Substitutions in an antibody Fv modelled against O-methyltransferase YrrM

Target, O-methyltransferase YrrM: MIFNKADKVLREIEKAAEAQNKPGNVALPIIGREKGTVLENIIKEAKPDAVLEIGTLVGYSAILMAKNMKKGKIVTIEFNSRNFEAAKLNIERAGFRDKIEVMNGDALKIVPNLEDEFDMVFIDAEKKDYFKYLKAAEPKTTKNATVVADNAKRFANDMKDFLDYVRNSGNYRSELRDFGADGVEVSRRIR

Starting Fv, numbered sequentially along each chain: VH: EVKLEESGGGLVQPGGSLKLSCAASGFTSGYYGLSWVRQTPDKRLELVAATNDEKDDKYYPDSVKGRFTISRDRAKNTLYLQMSSLKSEDTAMYYCTRLDRSHREQSAYWGQGTLVTVSA VL: DIVMTQSQKFMSTSVGDRVTVTCKASQNVLQFVAWYQQKPGQSPKGLIYSASYRFSGVPDRFIGSGSGTDFTLTISNVQSGDLAEYFCQQIFSQPNTFGAGTKLELK

Predicted starting complex, target first:
Amino acid sequence: MIFNKADKVLREIEKAAEAQNKPGNVALPIIGREKGTVLENIIKEAKPDAVLEIGTLVGYSAILMAKNMKKGKIVTIEFNSRNFEAAKLNIERAGFRDKIEVMNGDALKIVPNLEDEFDMVFIDAEKKDYFKYLKAAEPKTTKNATVVADNAKRFANDMKDFLDYVRNSGNYRSELRDFGADGVEVSRRIR
Amino acid sequence: EVKLEESGGGLVQPGGSLKLSCAASGFTSGYYGLSWVRQTPDKRLELVAATNDEKDDKYYPDSVKGRFTISRDRAKNTLYLQMSSLKSEDTAMYYCTRLDRSHREQSAYWGQGTLVTVSA
Amino acid sequence: DIVMTQSQKFMSTSVGDRVTVTCKASQNVLQFVAWYQQKPGQSPKGLIYSASYRFSGVPDRFIGSGSGTDFTLTISNVQSGDLAEYFCQQIFSQPNTFGAGTKLELK
């Protein structure tokens, strides 16, 4: 069995998260292998050139997206400085130092000051703040940009304002990719 | 605004049973772990039961295994501790605890406790 | 079980001082140590997680440090409200054991 650098790092992160998943503790909430396949397919379909990720954690999703992008870059933002440092290390070990830029801080303060334009935004951070994240990122998106929101089934009630906006405002064409236990909302900008 | 409230403590004879409740309110959705921690009269803290939100896995230390059962009613946001075959050593203040994790930080919550006294 | 040892049961201090509470694990727990404060008549309150990170709302005069087996909680500029008992806990292995506590008293 032959693995590249990225697959090895992703597998190590998965094992570390499972080791933390014990009674009374809080597991590292990575997207994981099963939902990761869905994210990979979204990347292959949308073929983004510039991805903004809100919620790096330890870099799992950023690495997963980068391995499925032939070209382009990812800017990813992590509030927690320890997670940020772990993400930097994991991204370097995965061979994506030149493709993924990790920033430490509050996304609501960082995103408005970014000069980049993004054709994909992946939101996987505080569920109650998804609408705020979208509004901050929206001026930085291209026409036809794709917005991807994790946990849109499991935490739908916490992100109700976000879901109502992408589904009903007329600014997006939106669909839920439902995988049983959870789902990912995929919203294409049309205005 | 967030609150954990224990109830169900009291005086019980050795060999008796008691069921503790912990009502949770004001919490947002997220990733969290739940535990019962007791503080004995000498102020020592001991975890006596633990579970998590997703897997519903349970842990009990040897001191209470087979005698204590942690459970929950998700609709009522209530955690329970069923205690049986109680011993004088189980005399303690029983706390419900919750550890939350978000992308920004971790938060630890403790209730006010409910006293269990096991005495002849 | 992993034993968490707080070698000093009592420490005397004055308002404005700097004090350091120690905790030693019987085996390597990496950085997975939490610290709690318990004031008289109250339930414990979380101070530090992952050895050095403050829980939400904790003043920055509470400084956690260490990794492996040796951990410290430093309180700079001690306030009268900091006169409490302090407990360490390892979150590395079940059962997640606690230290026996260190009581900080006014001299």

All structures and binding outcomes here are computed predictions, and none has been tested experimentally.

(1) For VH G33Y/VL Q94L, the prediction is that binding deteriorates sharply. In the reference, initially the starting Fv, VH Gly33 in CDR-H1 grazes the target's Gly24–Val26 loop, and VL Gln94 in CDR-L3 hydrogen-bonds to the backbone of target Pro23. The mutant cannot be placed reliably. Tyrosine may crowd the loop and leucine cannot form that bond, but their effects are not separable.

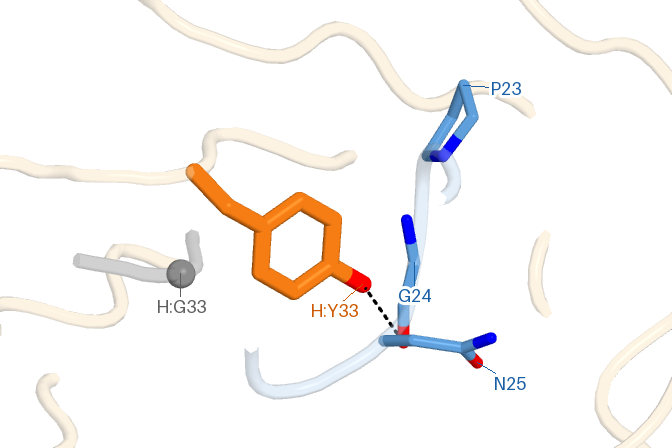
VH G33Y beside target Pro23, Gly24 and Asn25, with the old side chain gray, the new one orange and target residues blue. Only one of the repeated predictions is pictured each time, with dashes for its possible hydrogen bonds; some don't hold up in repeat predictions, and the text doesn't count them.

(2) VH S29T/G33F versus the reference: predicted binding is far worse. VH Ser29 in CDR-H1 rests against target Phe155 and hydrogen-bonds to Asp158, whereas the mutant has no dependable bound model. Threonine retains a hydroxyl, so the ring at VH 33, a feature shared with mutant 1, is the likelier cause, though it is not isolated.

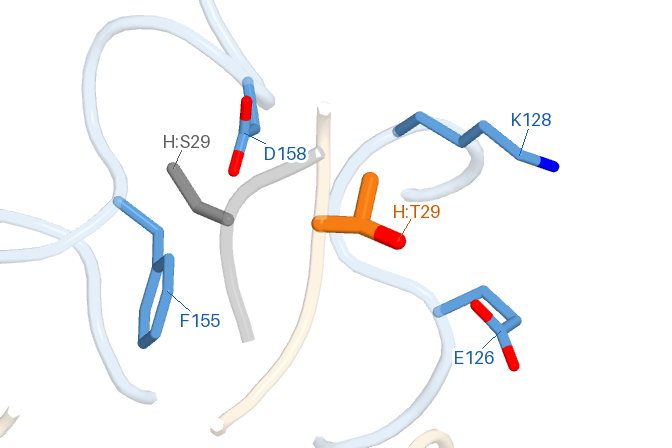
VH S29T with target Glu126, Lys128, Phe155 and Asp158.

(3) VH Y31M/VL S52Y is notable for impairing predicted binding. VH Tyr31 lies against target Pro29, Arg154 and Phe155, but methionine only brushes this area and loses Phe155. In CDR-L2, VL Tyr52 meets target Arg82 through packing and a backbone hydrogen bond, where serine had no lasting contact. VL Phe32 also reaches target Gln20. Losing the broad ring at VH 31 plausibly outweighs these gains.

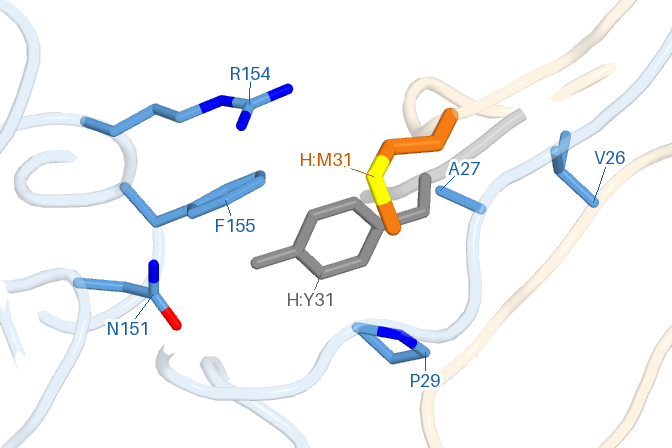
VH Y31M with target Pro29, Asn151, Arg154 and Phe155.

(4) With VH L99Q/R104F, both in CDR-H3, modelled binding deteriorates. Glutamine gives up the hydrophobic contact of VH Leu99 with target Val26. VH Phe104 keeps the arginine's contacts with target Phe79, Asn80 and Glu126, but cannot form its salt bridge to Asp106. The Fv shifts, gaining CDR-L3 contacts while losing the backbone hydrogen bond between VH Thr51 and target Gly24. Either substitution could be responsible.

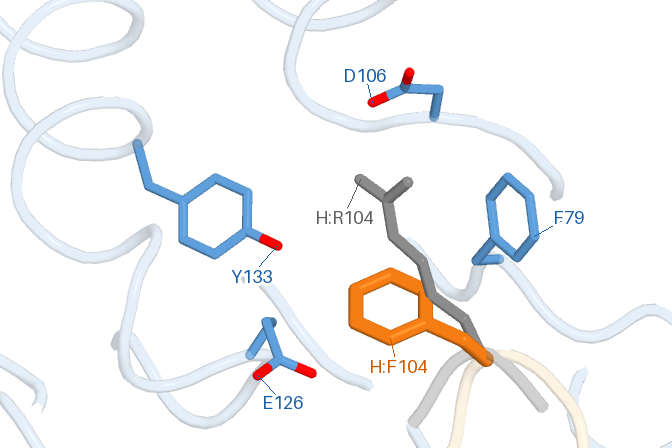
VH R104F with target Phe79, Asp106, Glu126 and Tyr133.

(5) VH S102R against the reference: predicted binding is worse. VH Ser102 in CDR-H3 hydrogen-bonds to target Glu126. Although arginine could in principle pair with that carboxylate, the mutant's placement is uncertain. The site may suit a short donor better than a long, charged one.

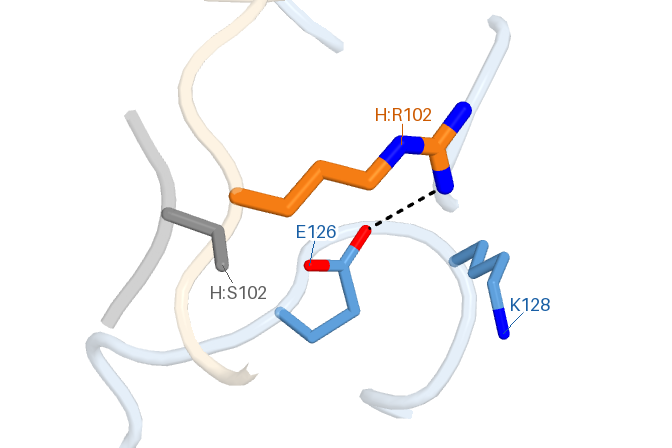
VH S102R with target Glu126 and Lys128.

(6) VH A50V merits attention because it greatly impairs predicted binding. VH Ala50 in CDR-H2 sits against target Pro23, as do VH Asp57 and Tyr59. Valine yields no credible complex, suggesting that this pocket has no room for a branched side chain.

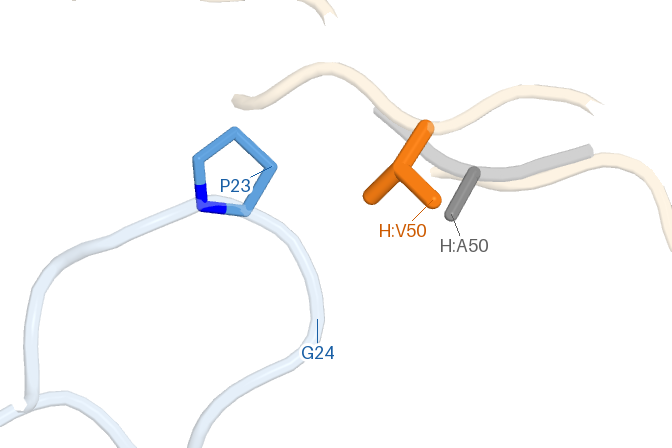
VH A50V with target Pro23 and Gly24.

(7) The result for VH G30P/VL Y53W is that predicted binding deteriorates. VH Gly30 lightly touches target Arg154 and Phe155, and VL Tyr53 lies against target Arg82. The mutant's position is unresolved, so contacts cannot explain the result. Proline might distort CDR-H1, or tryptophan might fit poorly in CDR-L2.

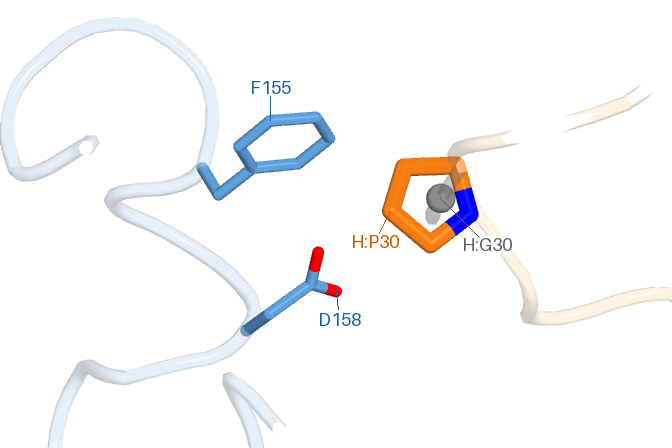
VH G30P with target Phe155 and Asp158.

(8) VH G33A/VL S50T compared with the reference: predicted binding is better. VH Ala33 settles against target Gly24 and Asn25, which glycine only skimmed, while VL Thr50 loses serine's faint contact with target Arg82. VH Arg101 now reaches target Ala27 and Pro29, and VH His103 hydrogen-bonds to target Asp124. A methyl group may fill a gap too small for the rings of mutants 1 and 2, although neither substitution is tested alone. Both enter the reference.

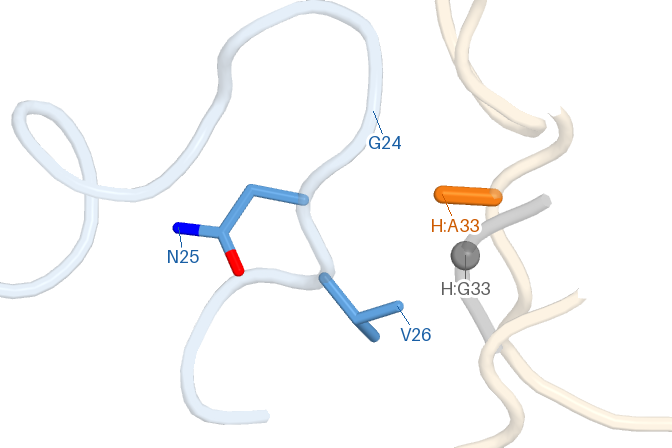
VH G33A with target Gly24, Asn25 and Val26.

(9) VL N96F is of interest because it improves predicted binding. VL Asn96 in CDR-L3 scarcely reaches target Pro23, whereas phenylalanine lies against Lys22. The larger nonpolar surface probably covers this target loop more fully, offsetting a lost hydrogen bond between VL Ser52 and target Arg82. This mutant becomes the reference.

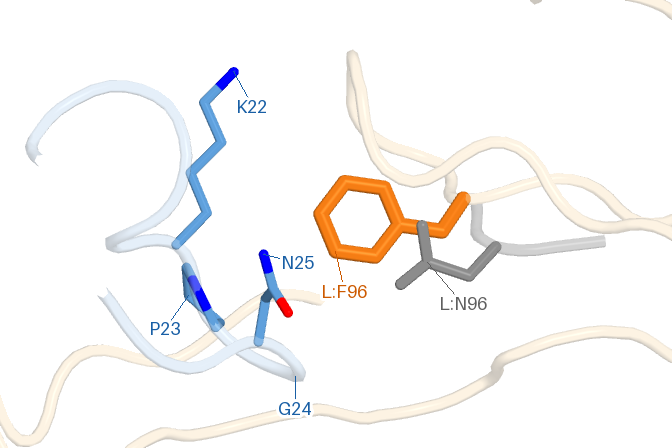
VL N96F with target Lys22, Pro23, Gly24 and Asn25.

(10) For VH L99F/R104N, computed binding deteriorates. VH Leu99 contacts target Asn25 and Val26, but phenylalanine only grazes Gly24 and Val26. VH Asn104 stays against target Phe79 and gains hydrogen bonding to Glu126, while losing the backbone bond to Asn80. VL contacts with target Gln20, Lys22 and Asn83 also lapse. As in mutant 4, leucine appears to fit Val26 better than its replacement, but the change at VH 104 confounds the comparison.

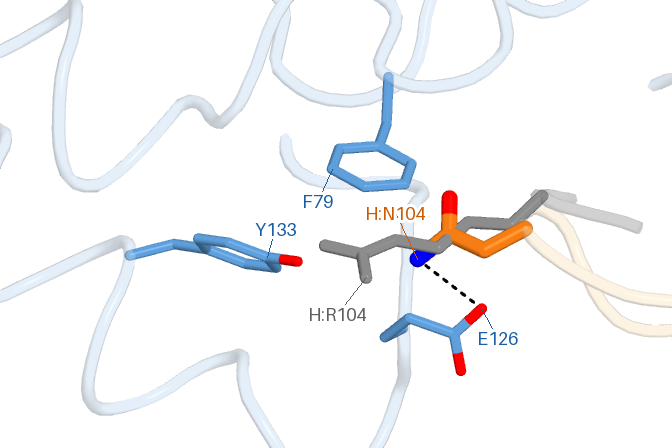
VH R104N with target Phe79, Glu126 and Tyr133.

(11) VH Y32G versus the reference: predicted binding is far worse. VH Tyr32 has only a marginal contact with target Val26, and glycine has no persistent one. Despite some new packing elsewhere, hydrogen bonds vanish from VH Thr51, Arg101 and Ser102 to target Gly24, Val26 and Glu126, respectively. These indirect losses suggest that the tyrosine supports the neighboring VH loops.

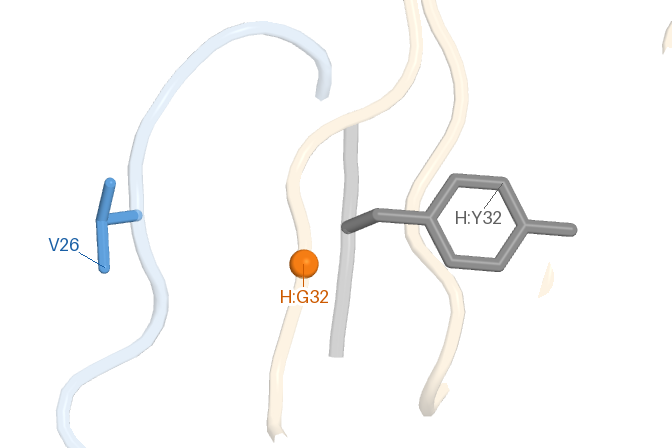
VH Y32G with target Val26.

(12) VH N52R deserves note because it improves predicted binding. VH Asn52 in CDR-H2 hydrogen-bonds to target Asn21 and the Lys22 backbone, and touches Pro23. Arginine bonds to both the side chain and backbone of Asn21 and runs along all three residues, while VL Ile91 gains a backbone hydrogen bond to target Gln20. A long side chain with a polar tip appears to suit this loop. The substitution joins the reference.

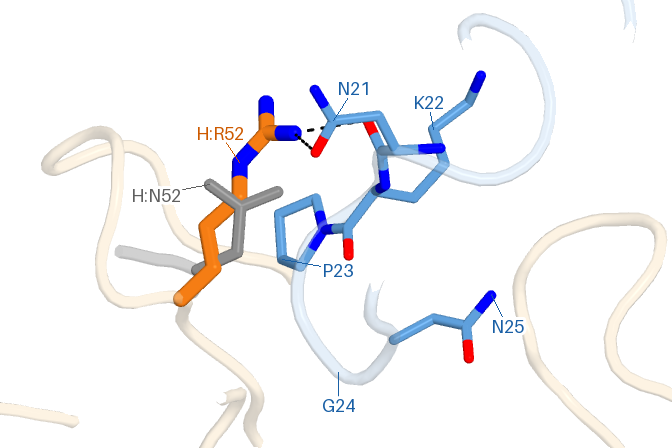
VH N52R with target Asn21, Lys22, Pro23, Gly24 and Asn25.

(13) With VH R104Y, predicted binding deteriorates. Tyrosine preserves the arginine's packing with target Phe79 and Glu126 and its hydrogen bonds to Asn80 and Tyr133, and adds contact with Ala125. However, the salt bridge to target Asp106 and the backbone bond to Glu126 disappear, and some contacts elsewhere change. This single substitution supports a preference for arginine over a neutral residue near these acidic groups, consistent with mutants 4 and 10.

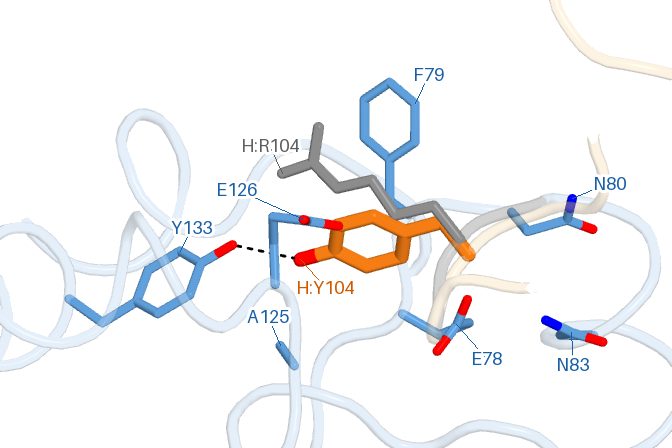
VH R104Y with target Phe79, Asn80, Ala125, Glu126 and Tyr133.

(14) VL S52R against the reference: predicted binding is worse. In the current reference, VL Ser52 again hydrogen-bonds to target Arg82, through both backbone and side chain. Arginine keeps no stable target contact, and adjacent VL Tyr53 loses target Asn80 and Asn83. Repulsion from Arg82 is a more plausible cause than size alone, since tyrosine reaches that residue in mutant 3.

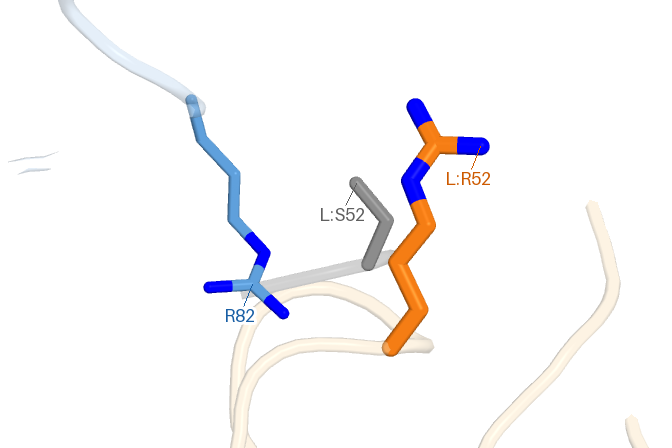
VL S52R with target Arg82.

The best design overall is mutant 12, carrying VH G33A/N52R and VL S50T/N96F. It is predicted to bind far better than the starting Fv, and its interface is modelled with confidence.

Final Fv: VH: EVKLEESGGGLVQPGGSLKLSCAASGFTSGYYALSWVRQTPDKRLELVAATRDEKDDKYYPDSVKGRFTISRDRAKNTLYLQMSSLKSEDTAMYYCTRLDRSHREQSAYWGQGTLVTVSA VL: DIVMTQSQKFMSTSVGDRVTVTCKASQNVLQFVAWYQQKPGQSPKGLIYTASYRFSGVPDRFIGSGSGTDFTLTISNVQSGDLAEYFCQQIFSQPFTFGAGTKLELK

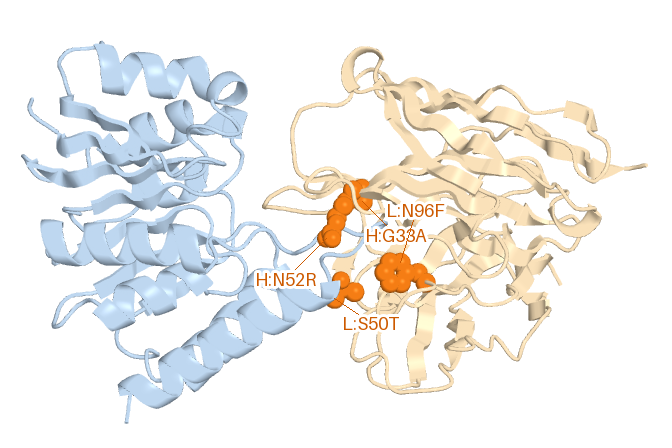
The final complex, with the target pale blue, the Fv pale orange and side chains that differ from the start as orange spheres.

The predictions favor a close fit around the target's Gln20–Pro29 loop, where the gains concentrate. This means small alanines at VH 33 and 50, a long polar arginine at VH 52, and an aromatic ring at VL 96, which lies against target Asn25 in the final model. VH Leu99 and Arg101 cover target Val26, apparently with support from VH Tyr32.

Elsewhere, the models favor hydrogen-bonding and positive groups near target Asp106, Asp124 and Glu126: a short serine at VH 102, the retained VH His103, and arginine at VH 104. Target Arg154 and Phe155 meet the ring of VH Tyr31, with VH Asp53 and Glu54 forming salt bridges to Arg154, while target Arg82 meets neutral VL Ser52 and Tyr53.

Single substitutions argue against branching at VH 50, removing the ring at VH 32, placing arginine at VH 102 or VL 52, and exchanging VH Arg104 for tyrosine. Rings at VH 33 and replacements of VH Gly30, Tyr31 or Leu99 also appear disfavored, although that evidence comes only from double mutants.